# Reading a minibinder interface on a MIP18 family-like protein

The starting design is an 89-residue minibinder that rests a helix against its target and pairs a strand with one of the target's own. That target is a MIP18 family-like domain-containing protein from Carnobacteriaceae. All structures and binding effects here are computed by a prediction model, and none is measured in a laboratory.

Target sequence: MEQGIAYTGQAGQHKEELEEKLMNVMDTEIGLDIVNLGLIYGIDLDDAGLCNVRLTFTGAGCSCSEHILKGVHEQLEPLDFVNELKIKIVWSPAWVLDRITRYGRISLGINPGR

Starting binder: GLSERAVRQAIRFLAELIEEQVRDGRSYELGVAIDDEGVEISIRRAALSLEEMVENAIRVAAELVRDQDNPEELLEEARELFEEVARQR

In silico complex, binder last:
């Protein structure tokens, strides 16, 4: 199972587009997009175009968190299959480093020695 | 439970949406649902005036702060923020 986004309802039909749009949303403190950072826990899309995005943040003090929420809204709201957006900010399960994708870890240099 | 941090983050996001209406004229009807796992904000395109959207955002903020230690103080902070953002050009 991928350490990524759980797609439910009709969201799987749009997986590639949803990920492409959400990859434009950056956590500017870390310097990685929220998809590769593992902040998105799930995306549900129902038959009426109600898109529910479940997401978290890397820590309690991130001052850019409202900008991440704005980015998610800006990227998803214009999509023709999205008629209403729900963003659920969750604190459980807590975000952990293992959620960062392979490409994300390479981009940040997390695994290289110094 | 819903932390004060999460409540403040949600309120700042609402302010960003009000700023979007000021900037671009796009308005939304906003809703909120809160459970043990987090806070859910719903955003639907609507034909609201800026005043109506600010009023809607204040109602959502009131729900967000209801169970906090100082809900009236937090709500007043939110109202001041929303009104300030609404006055920007």
């Amino acid at each position: 199972m991928e350490q990524g986004i759980a797609y439910t309802g009709q969201a799987g039909q749009h997986k590639e587009e949803l990920e492409e749009k959400l990859m434009n949303v950056m956590d500017t403190e870390i310097g990685l997009d929220i998809v590769n950072l593992g902040l998105i826990y799930g995306i549900d899309l129902d038959d009426a175009g109600l898109c529910n995005v479940r997401l978290t943040f890397t820590g309690a003090g991130c001052s850019c968190s409202e900008h991440i929420l704005k980015g998610v809204h800006e990227q998803l709201e214009p999509l023709d299959f999205v008629n209403e957006l729900k963003i659920k900010i969750v604190w459980s399960p807590a975000w952990v480093l293992d959620r960062i994708t392979r490409y994300g870890r390479i981009s940040l240099g997390i695994n290289p020695g110094r | 439970g819903l932390s004060e941090r999460a409540v403040r983050q949600a309120i700042r996001f609402l302010a960003e949406l009000i700023e979007e209406q000021v900037r671009d004229g796009r308005s939304y009807e906003l809703g909120v649902a809160i459970d043990d796992e987090g806070v859910e904000i719903s955003i639907r395109r609507a034909a609201l005036s800026l005043e109506e959207m600010v009023e809607n955002a204040i109602r959502v903020a009131a729900e967000l702060v209801r169970d906090q230690d100082n809900p009236e103080e937090l709500l007043e902070e939110a109202r001041e923020l929303f009104e300030e953002v609404a006055r920007q050009r």

The binder's first helix sets Phe13 among target Leu69, Lys70, His73 and Ile87. Along its second strand, Val39, Ile41 and Ile43 form backbone hydrogen bonds with target Ile89, Ile87 and Leu85. Nearby acidic side chains meet target Lys86 and Lys88, while binder Arg44 and Arg45 pair with target Glu84 and Glu77.

Each mutant is made from, and compared with, the reference: the best design so far, initially the starting one. Changes always refer to the binder.

## The helix face and the paired strand

Problem: What happens when F13L in the first helix joins Y28R in the first strand?

Solution: Predicted affinity is far lower, and the model cannot place the binder reliably. In the reference, Phe13 and Tyr28 both lean on target His73, with Tyr28 also reaching target Glu77. Losing both rings plausibly strips away important packing, though their shares cannot be separated.

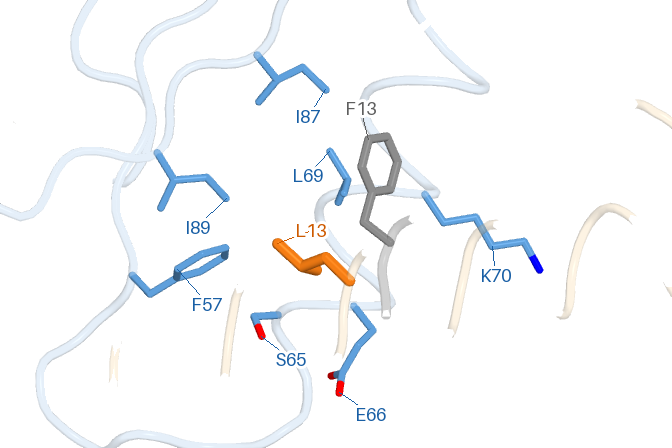
F13L is shown near target Leu69, Lys70 and Ile87, with the old side chain gray, the new one orange and target residues blue. These views use one predicted model apiece and draw its polar contacts as dashes; the text goes by what most predictions agree on, which may be fewer bonds.

Problem: How does the larger ring of F13W fare alone?

Solution: The predicted effect is negative. Tryptophan still touches target Leu69, Lys70 and His73 but misses target Ile87, and binder Leu17 leaves target His73. The bulkier ring may sit less comfortably between the target's helix and strand.

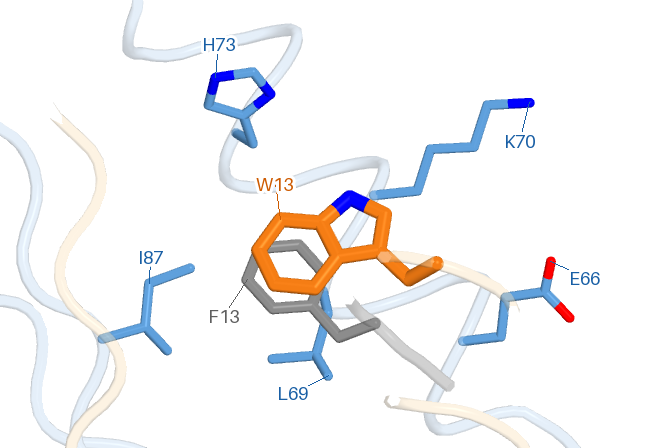
F13W appears beside target Leu69, Lys70, His73 and Ile87.

Problem: What does R45N do at the end of the second strand?

Solution: It is expected to reduce affinity sharply. Arg45 lies against target Glu77, forming a salt bridge and a hydrogen bond to its backbone. The short, neutral asparagine offers that residue only hydrogen bonding, and the binder adopts a different pose. Arginine's reach and charge probably anchor this end.

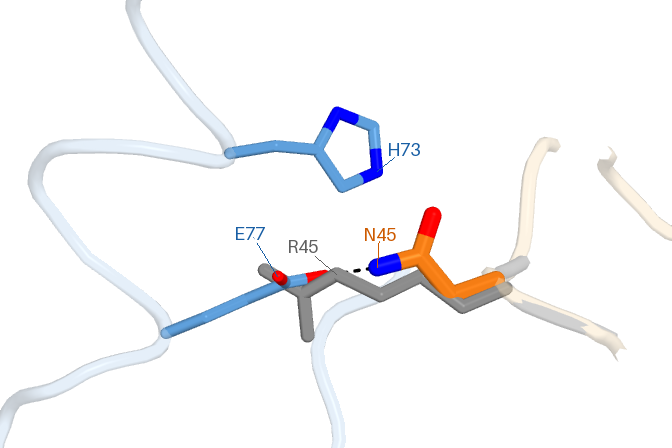
R45N is shown with target His73 and Glu77, the old binder overlaid on the new pose.

Problem: What about E20I in the helix with I41G in the second strand?

Solution: Predicted affinity is much lower, with no dependable binding arrangement. In the reference, Glu20 only grazes target His73, while Ile41 pairs with the backbone of target Ile87. Flexible glycine could loosen the strand, but E20I may contribute too.

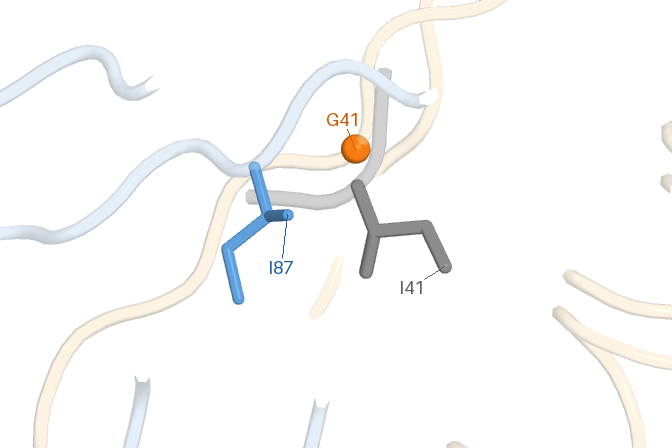
I41G is shown opposite target Ile87, with the mutant overlaid on the reference pose.

Problem: How do E37M, in the loop before the second strand, and I41V combine?

Solution: The predicted effect is strongly negative. Both positions keep their backbone bonds, to target Trp91 and Ile87 respectively, but methionine cannot replace the salt bridge from Glu37 to target Lys88. That lost attraction may matter, as may the smaller side chain at binder position 41.

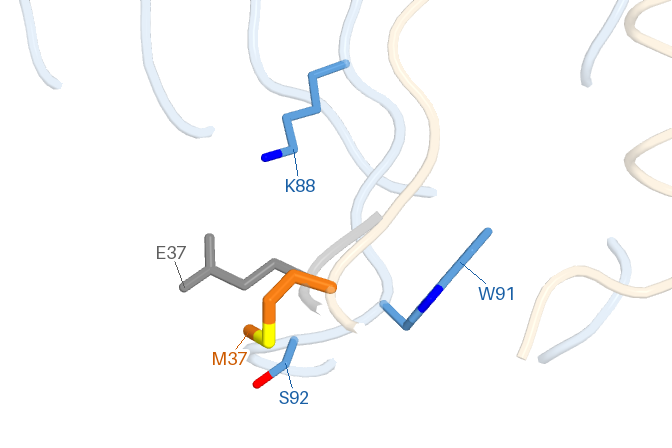
E37M appears with target Lys88, Trp91 and Ser92.

Problem: What follows from adding a methyl group to each of two strands, through G31A and S42T?

Solution: Predicted affinity is lower. Binder position 31 makes no lasting target contact either way. Ser42 touches target Lys86, whereas threonine also reaches target Lys88 in a different pose. Either addition might cause that rearrangement.

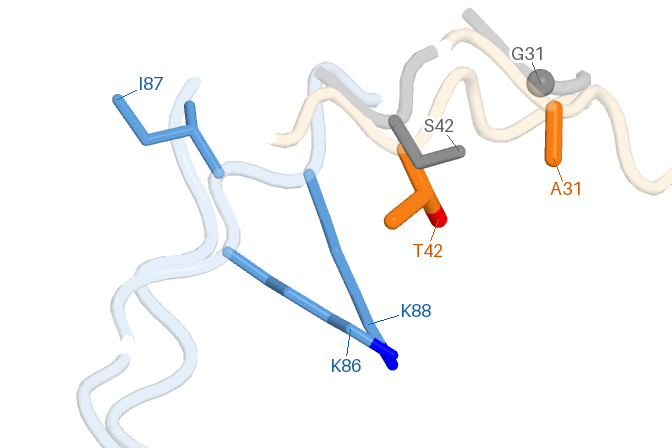
S42T and G31A are shown with target Lys86, Ile87 and Lys88, the old binder overlaid on the new pose.

Problem: How does F13W behave alongside E20A?

Solution: This pair is expected to reduce affinity. Trp13 now hydrogen-bonds to target Ser65 and touches target Glu66, Leu69 and Ile89, giving up phenylalanine's contacts with target Lys70, His73 and Ile87. Ala20 loses a glancing contact with target His73. Tryptophan again seems an imperfect fit.

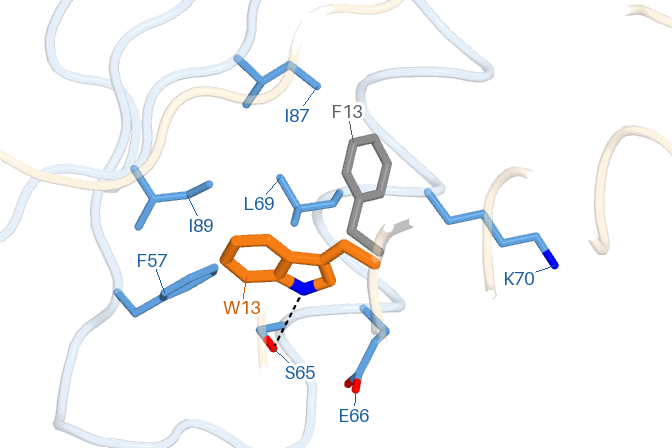
F13W is drawn among target Ser65, Glu66, Leu69 and Ile89.

Problem: Does moving a side-chain branch, with I43L, matter in the second strand?

Solution: Yes, the predicted effect is negative. Ile43 rests on target His73 and pairs with the backbone of target Leu85. In the altered pose, leucine touches target Leu69 and pairs with target Ile87. Isoleucine, whose branching near the backbone suits strands, may help hold the original alignment.

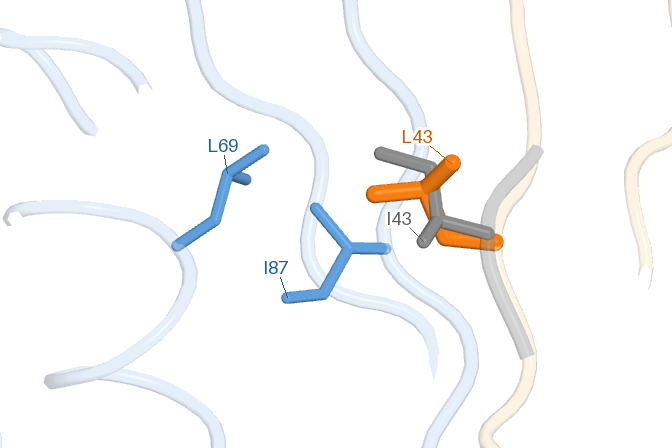
I43L is shown with target Leu69 and Ile87, the old binder overlaid on the new pose.

Problem: What do the neighboring changes I43M and R44Q do?

Solution: They are expected to reduce affinity greatly. Met43 also switches backbone partner from target Leu85 to Ile87 as the binder shifts. Gln44 touches target Lys86 and replaces arginine's salt bridge to target Glu84 with a hydrogen bond. Both slippage and lost charge could be costly.

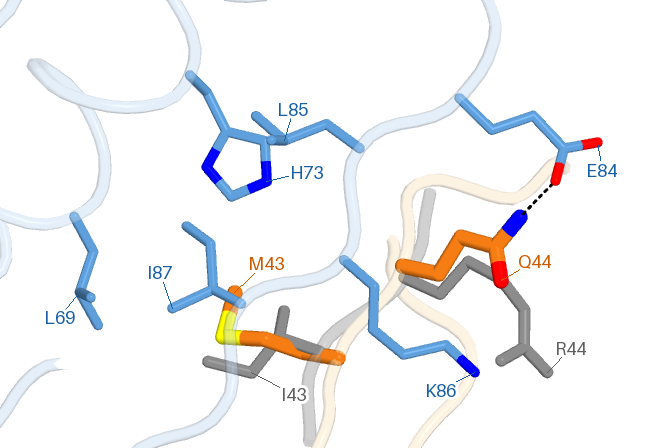
I43M and R44Q appear near target Glu84, Leu85, Lys86 and Ile87, the old binder overlaid on the new pose.

## Around the target's Leu69 and strand lysines

Problem: What is the effect of Q9V with F13L, a helical turn apart?

Solution: Predicted affinity is lower. Val9 touches target Ser65 and Leu69 but lacks glutamine's hydrogen bond to that serine. Of phenylalanine's partners, Leu13 retains only target Leu69, suggesting that it covers this patch less well.

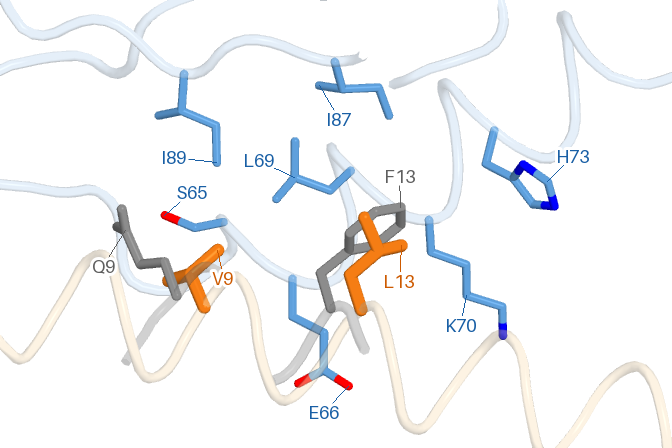
Q9V and F13L are shown facing target Ser65, Leu69, Lys70 and His73.

Problem: How do the strands respond to Y28L and E40P?

Solution: The predicted effect is severely negative, and no trustworthy pose emerges. In the reference, Tyr28 covers target His73 and Glu77, while Glu40 engages target Asn52, Lys86 and Lys88. Proline lacks a backbone NH and probably distorts the strand, although the missing ring may also count.

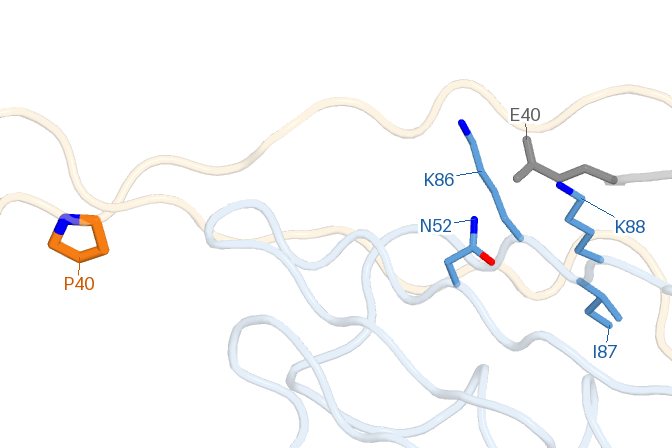
E40P appears with target Asn52, Lys86 and Lys88, the mutant overlaid on the reference pose.

Problem: What comes of the conservative pair E20Q and I41V?

Solution: It is expected to reduce affinity. Gln20 skims target His73 as glutamate does, and Val41 keeps the backbone bond to target Ile87. Elsewhere, binder Arg5 and Glu40 lose hydrogen bonds to target Ala60 and Asn52. Contacts at the changed positions do not explain the result.

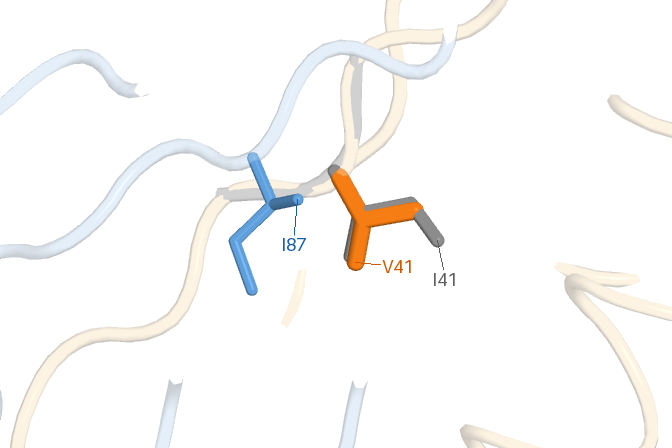
I41V is drawn opposite target Ile87.

Problem: What does reversing a loop charge with E37K do?

Solution: The predicted effect is negative. The backbone bond to target Trp91 survives, but the salt bridge to target Lys88 disappears. As with methionine here, a reasonable inference is that an acid better suits the nearby lysine.

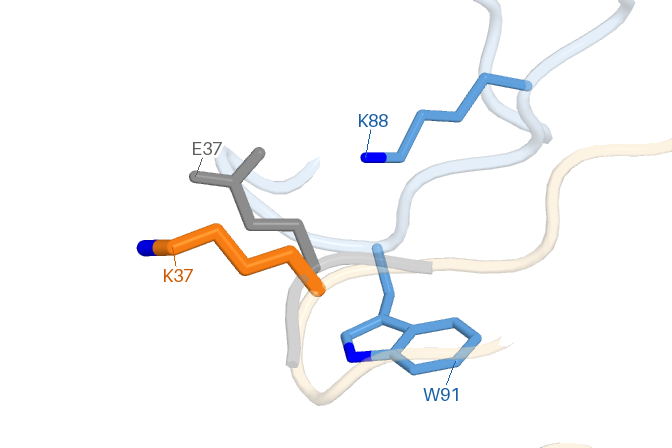
E37K is shown beside target Lys88 and Trp91.

Problem: How does F13A fare by itself?

Solution: Predicted affinity is far lower. Alanine reaches target Leu69 but not target Lys70, His73 or Ile87, and binder Glu40 loses its polar links to target Asn52 and Lys86. This single change is the clearest sign that the phenyl ring supports the modelled interface.

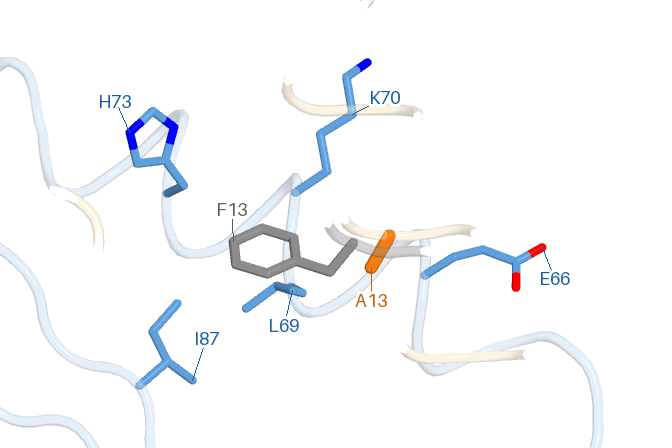
F13A appears with target Leu69, Lys70, His73 and Ile87.

## Along the first helix and across to the second strand

Problem: What happens when Q9F accompanies E40N?

Solution: The predicted effect is strongly negative. Phe9 lies against target Cys62 and Ser65 without glutamine's hydrogen bond. Asn40 keeps contact with target Lys88 but loses target Asn52 and the salt bridge to target Lys86. Added bulk, lost charge or both could be responsible.

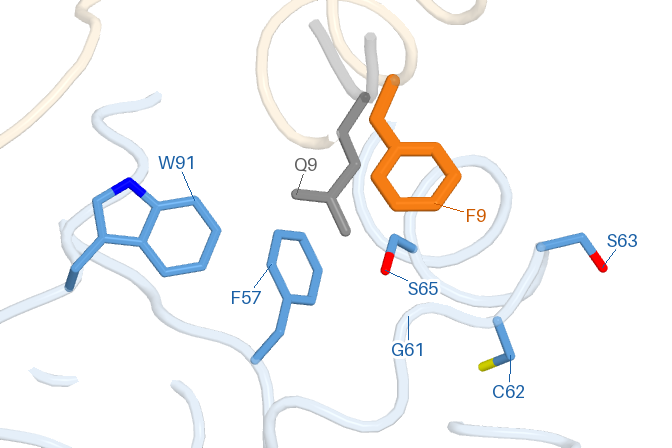
Q9F is shown near target Phe57, Cys62, Ser65 and Trp91.

Problem: What does shortening an acid on the helix, with E20D, do?

Solution: Predicted affinity is higher. Where Glu20 merely brushes target His73, Asp20 forms a salt bridge with target Lys70. It also approaches the like-charged target Glu74, but the attraction may outweigh that repulsion. This mutant becomes the reference, carrying E20D forward.

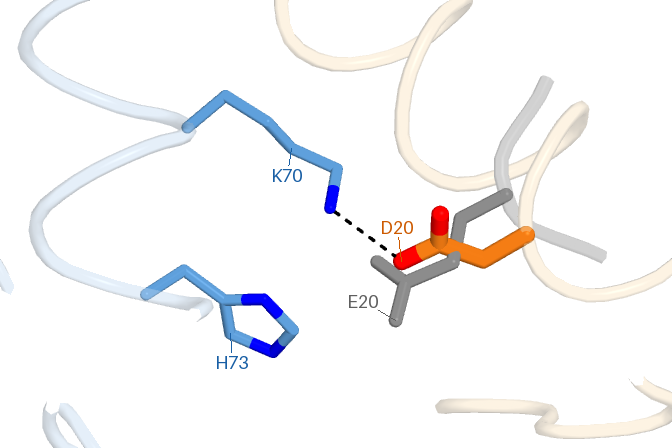
E20D is drawn with target Lys70 and His73.

Problem: How do Q9A and E40D affect this new reference?

Solution: They are expected to enhance affinity. Ala9 rests against target Ser65, replacing glutamine's hydrogen bonds to that residue and the backbone of target Cys62. Asp40 stays on target Lys88 but drops the salt bridge to target Lys86. Meanwhile, binder Leu2 and Ala6 gain contacts with target Ile89 and Phe57, so the smaller side chains may let the helix settle onto nonpolar surface. Neither change is isolated, and both enter the reference.

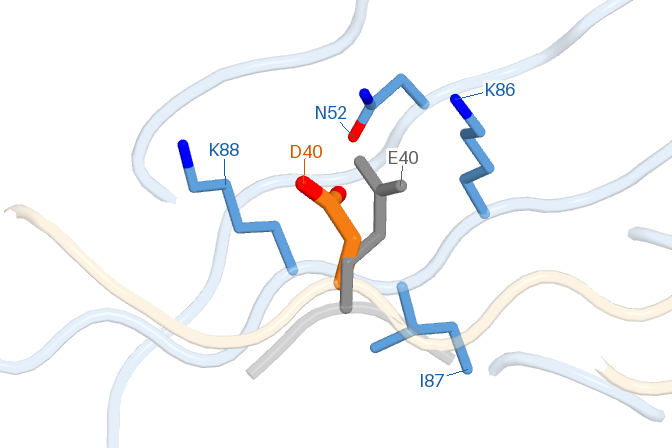
E40D appears beside target Asn52, Lys86 and Lys88.

Problem: What about G1R at the binder's amino terminus with A6L early in the helix?

Solution: Predicted affinity is essentially unchanged, so the reference stays. Arg1, like glycine, hardly meets target Trp91. Leu6 touches target Ile89 instead of alanine's partner, target Phe57, while binder Leu2 leaves that isoleucine. This looks like an exchange of contacts with little net gain.

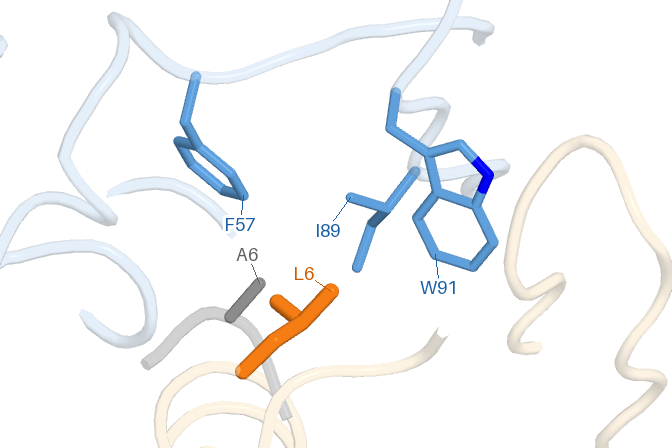
A6L is shown with target Phe57, Ile89 and Trp91.

Problem: And if A6L comes with E16S, farther along the helix?

Solution: The predicted effect is positive. Leu6 keeps alanine's contact with target Phe57 and adds target Ile89. Ser16 still touches target Lys70 but removes a negative charge near target Glu66. Binder Tyr28 and Val39 gain packing, although Phe13 leaves target Ile87 and binder Glu37 loses its salt bridge. The previous mutant hints that relieving repulsion matters, but neither change is tested alone. Both are kept.

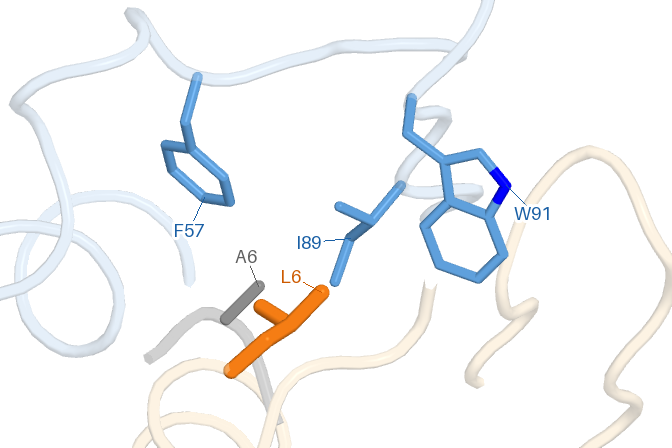
A6L is drawn next to target Phe57, Ile89 and Trp91.

## The whole interface

The best design overall carries A6L, Q9A, E16S, E20D and E40D. Its predicted affinity is far higher than the starting design's, and its interface is modelled with confidence.

Final binder: GLSERLVRAAIRFLASLIEDQVRDGRSYELGVAIDDEGVDISIRRAALSLEEMVENAIRVAAELVRDQDNPEELLEEARELFEEVARQR

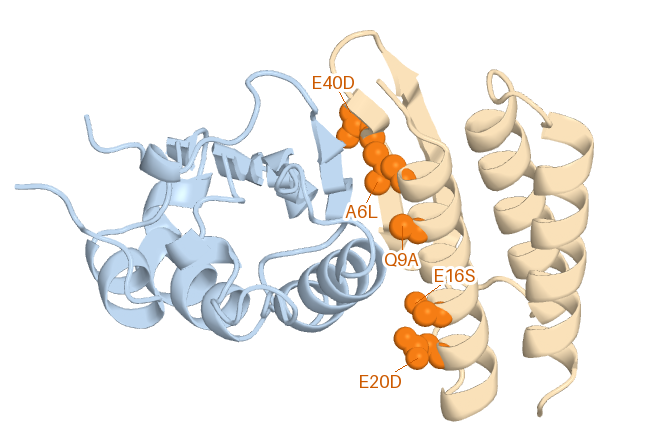
The final complex shows the target in pale blue and the binder in pale orange, with side chains that differ from the start as orange spheres.

What does this target want from a binder? The predictions favor a regular strand paired with target Leu85, Ile87 and Ile89, using valine at binder position 39 and isoleucine at 41 and 43. Leucine or methionine at 43 accompanies slipped pairing, and mutants with proline at 40 or glycine at 41 have no reliable pose.

Against the target's helix, they favor phenylalanine at binder position 13 over smaller or larger side chains. Binder Tyr28 also seems worth keeping, though it is replaced only alongside other changes. With the same caveat, they favor leucine at binder position 6 against target Phe57 and Ile89, small neutral residues at 9 and 16, and aspartate at 40.

Among charged residues, the predictions favor binder Arg45 against target Glu77 and, less directly, binder Arg44 against target Glu84. They also prefer aspartate at binder position 20 and glutamate at 37, although neither retains its salt bridge in the final model. On this evidence, a designer should avoid trimming the central phenyl ring, disturbing the strand's alignment, removing the arginine at its end or placing a positive loop residue beside target Lys88.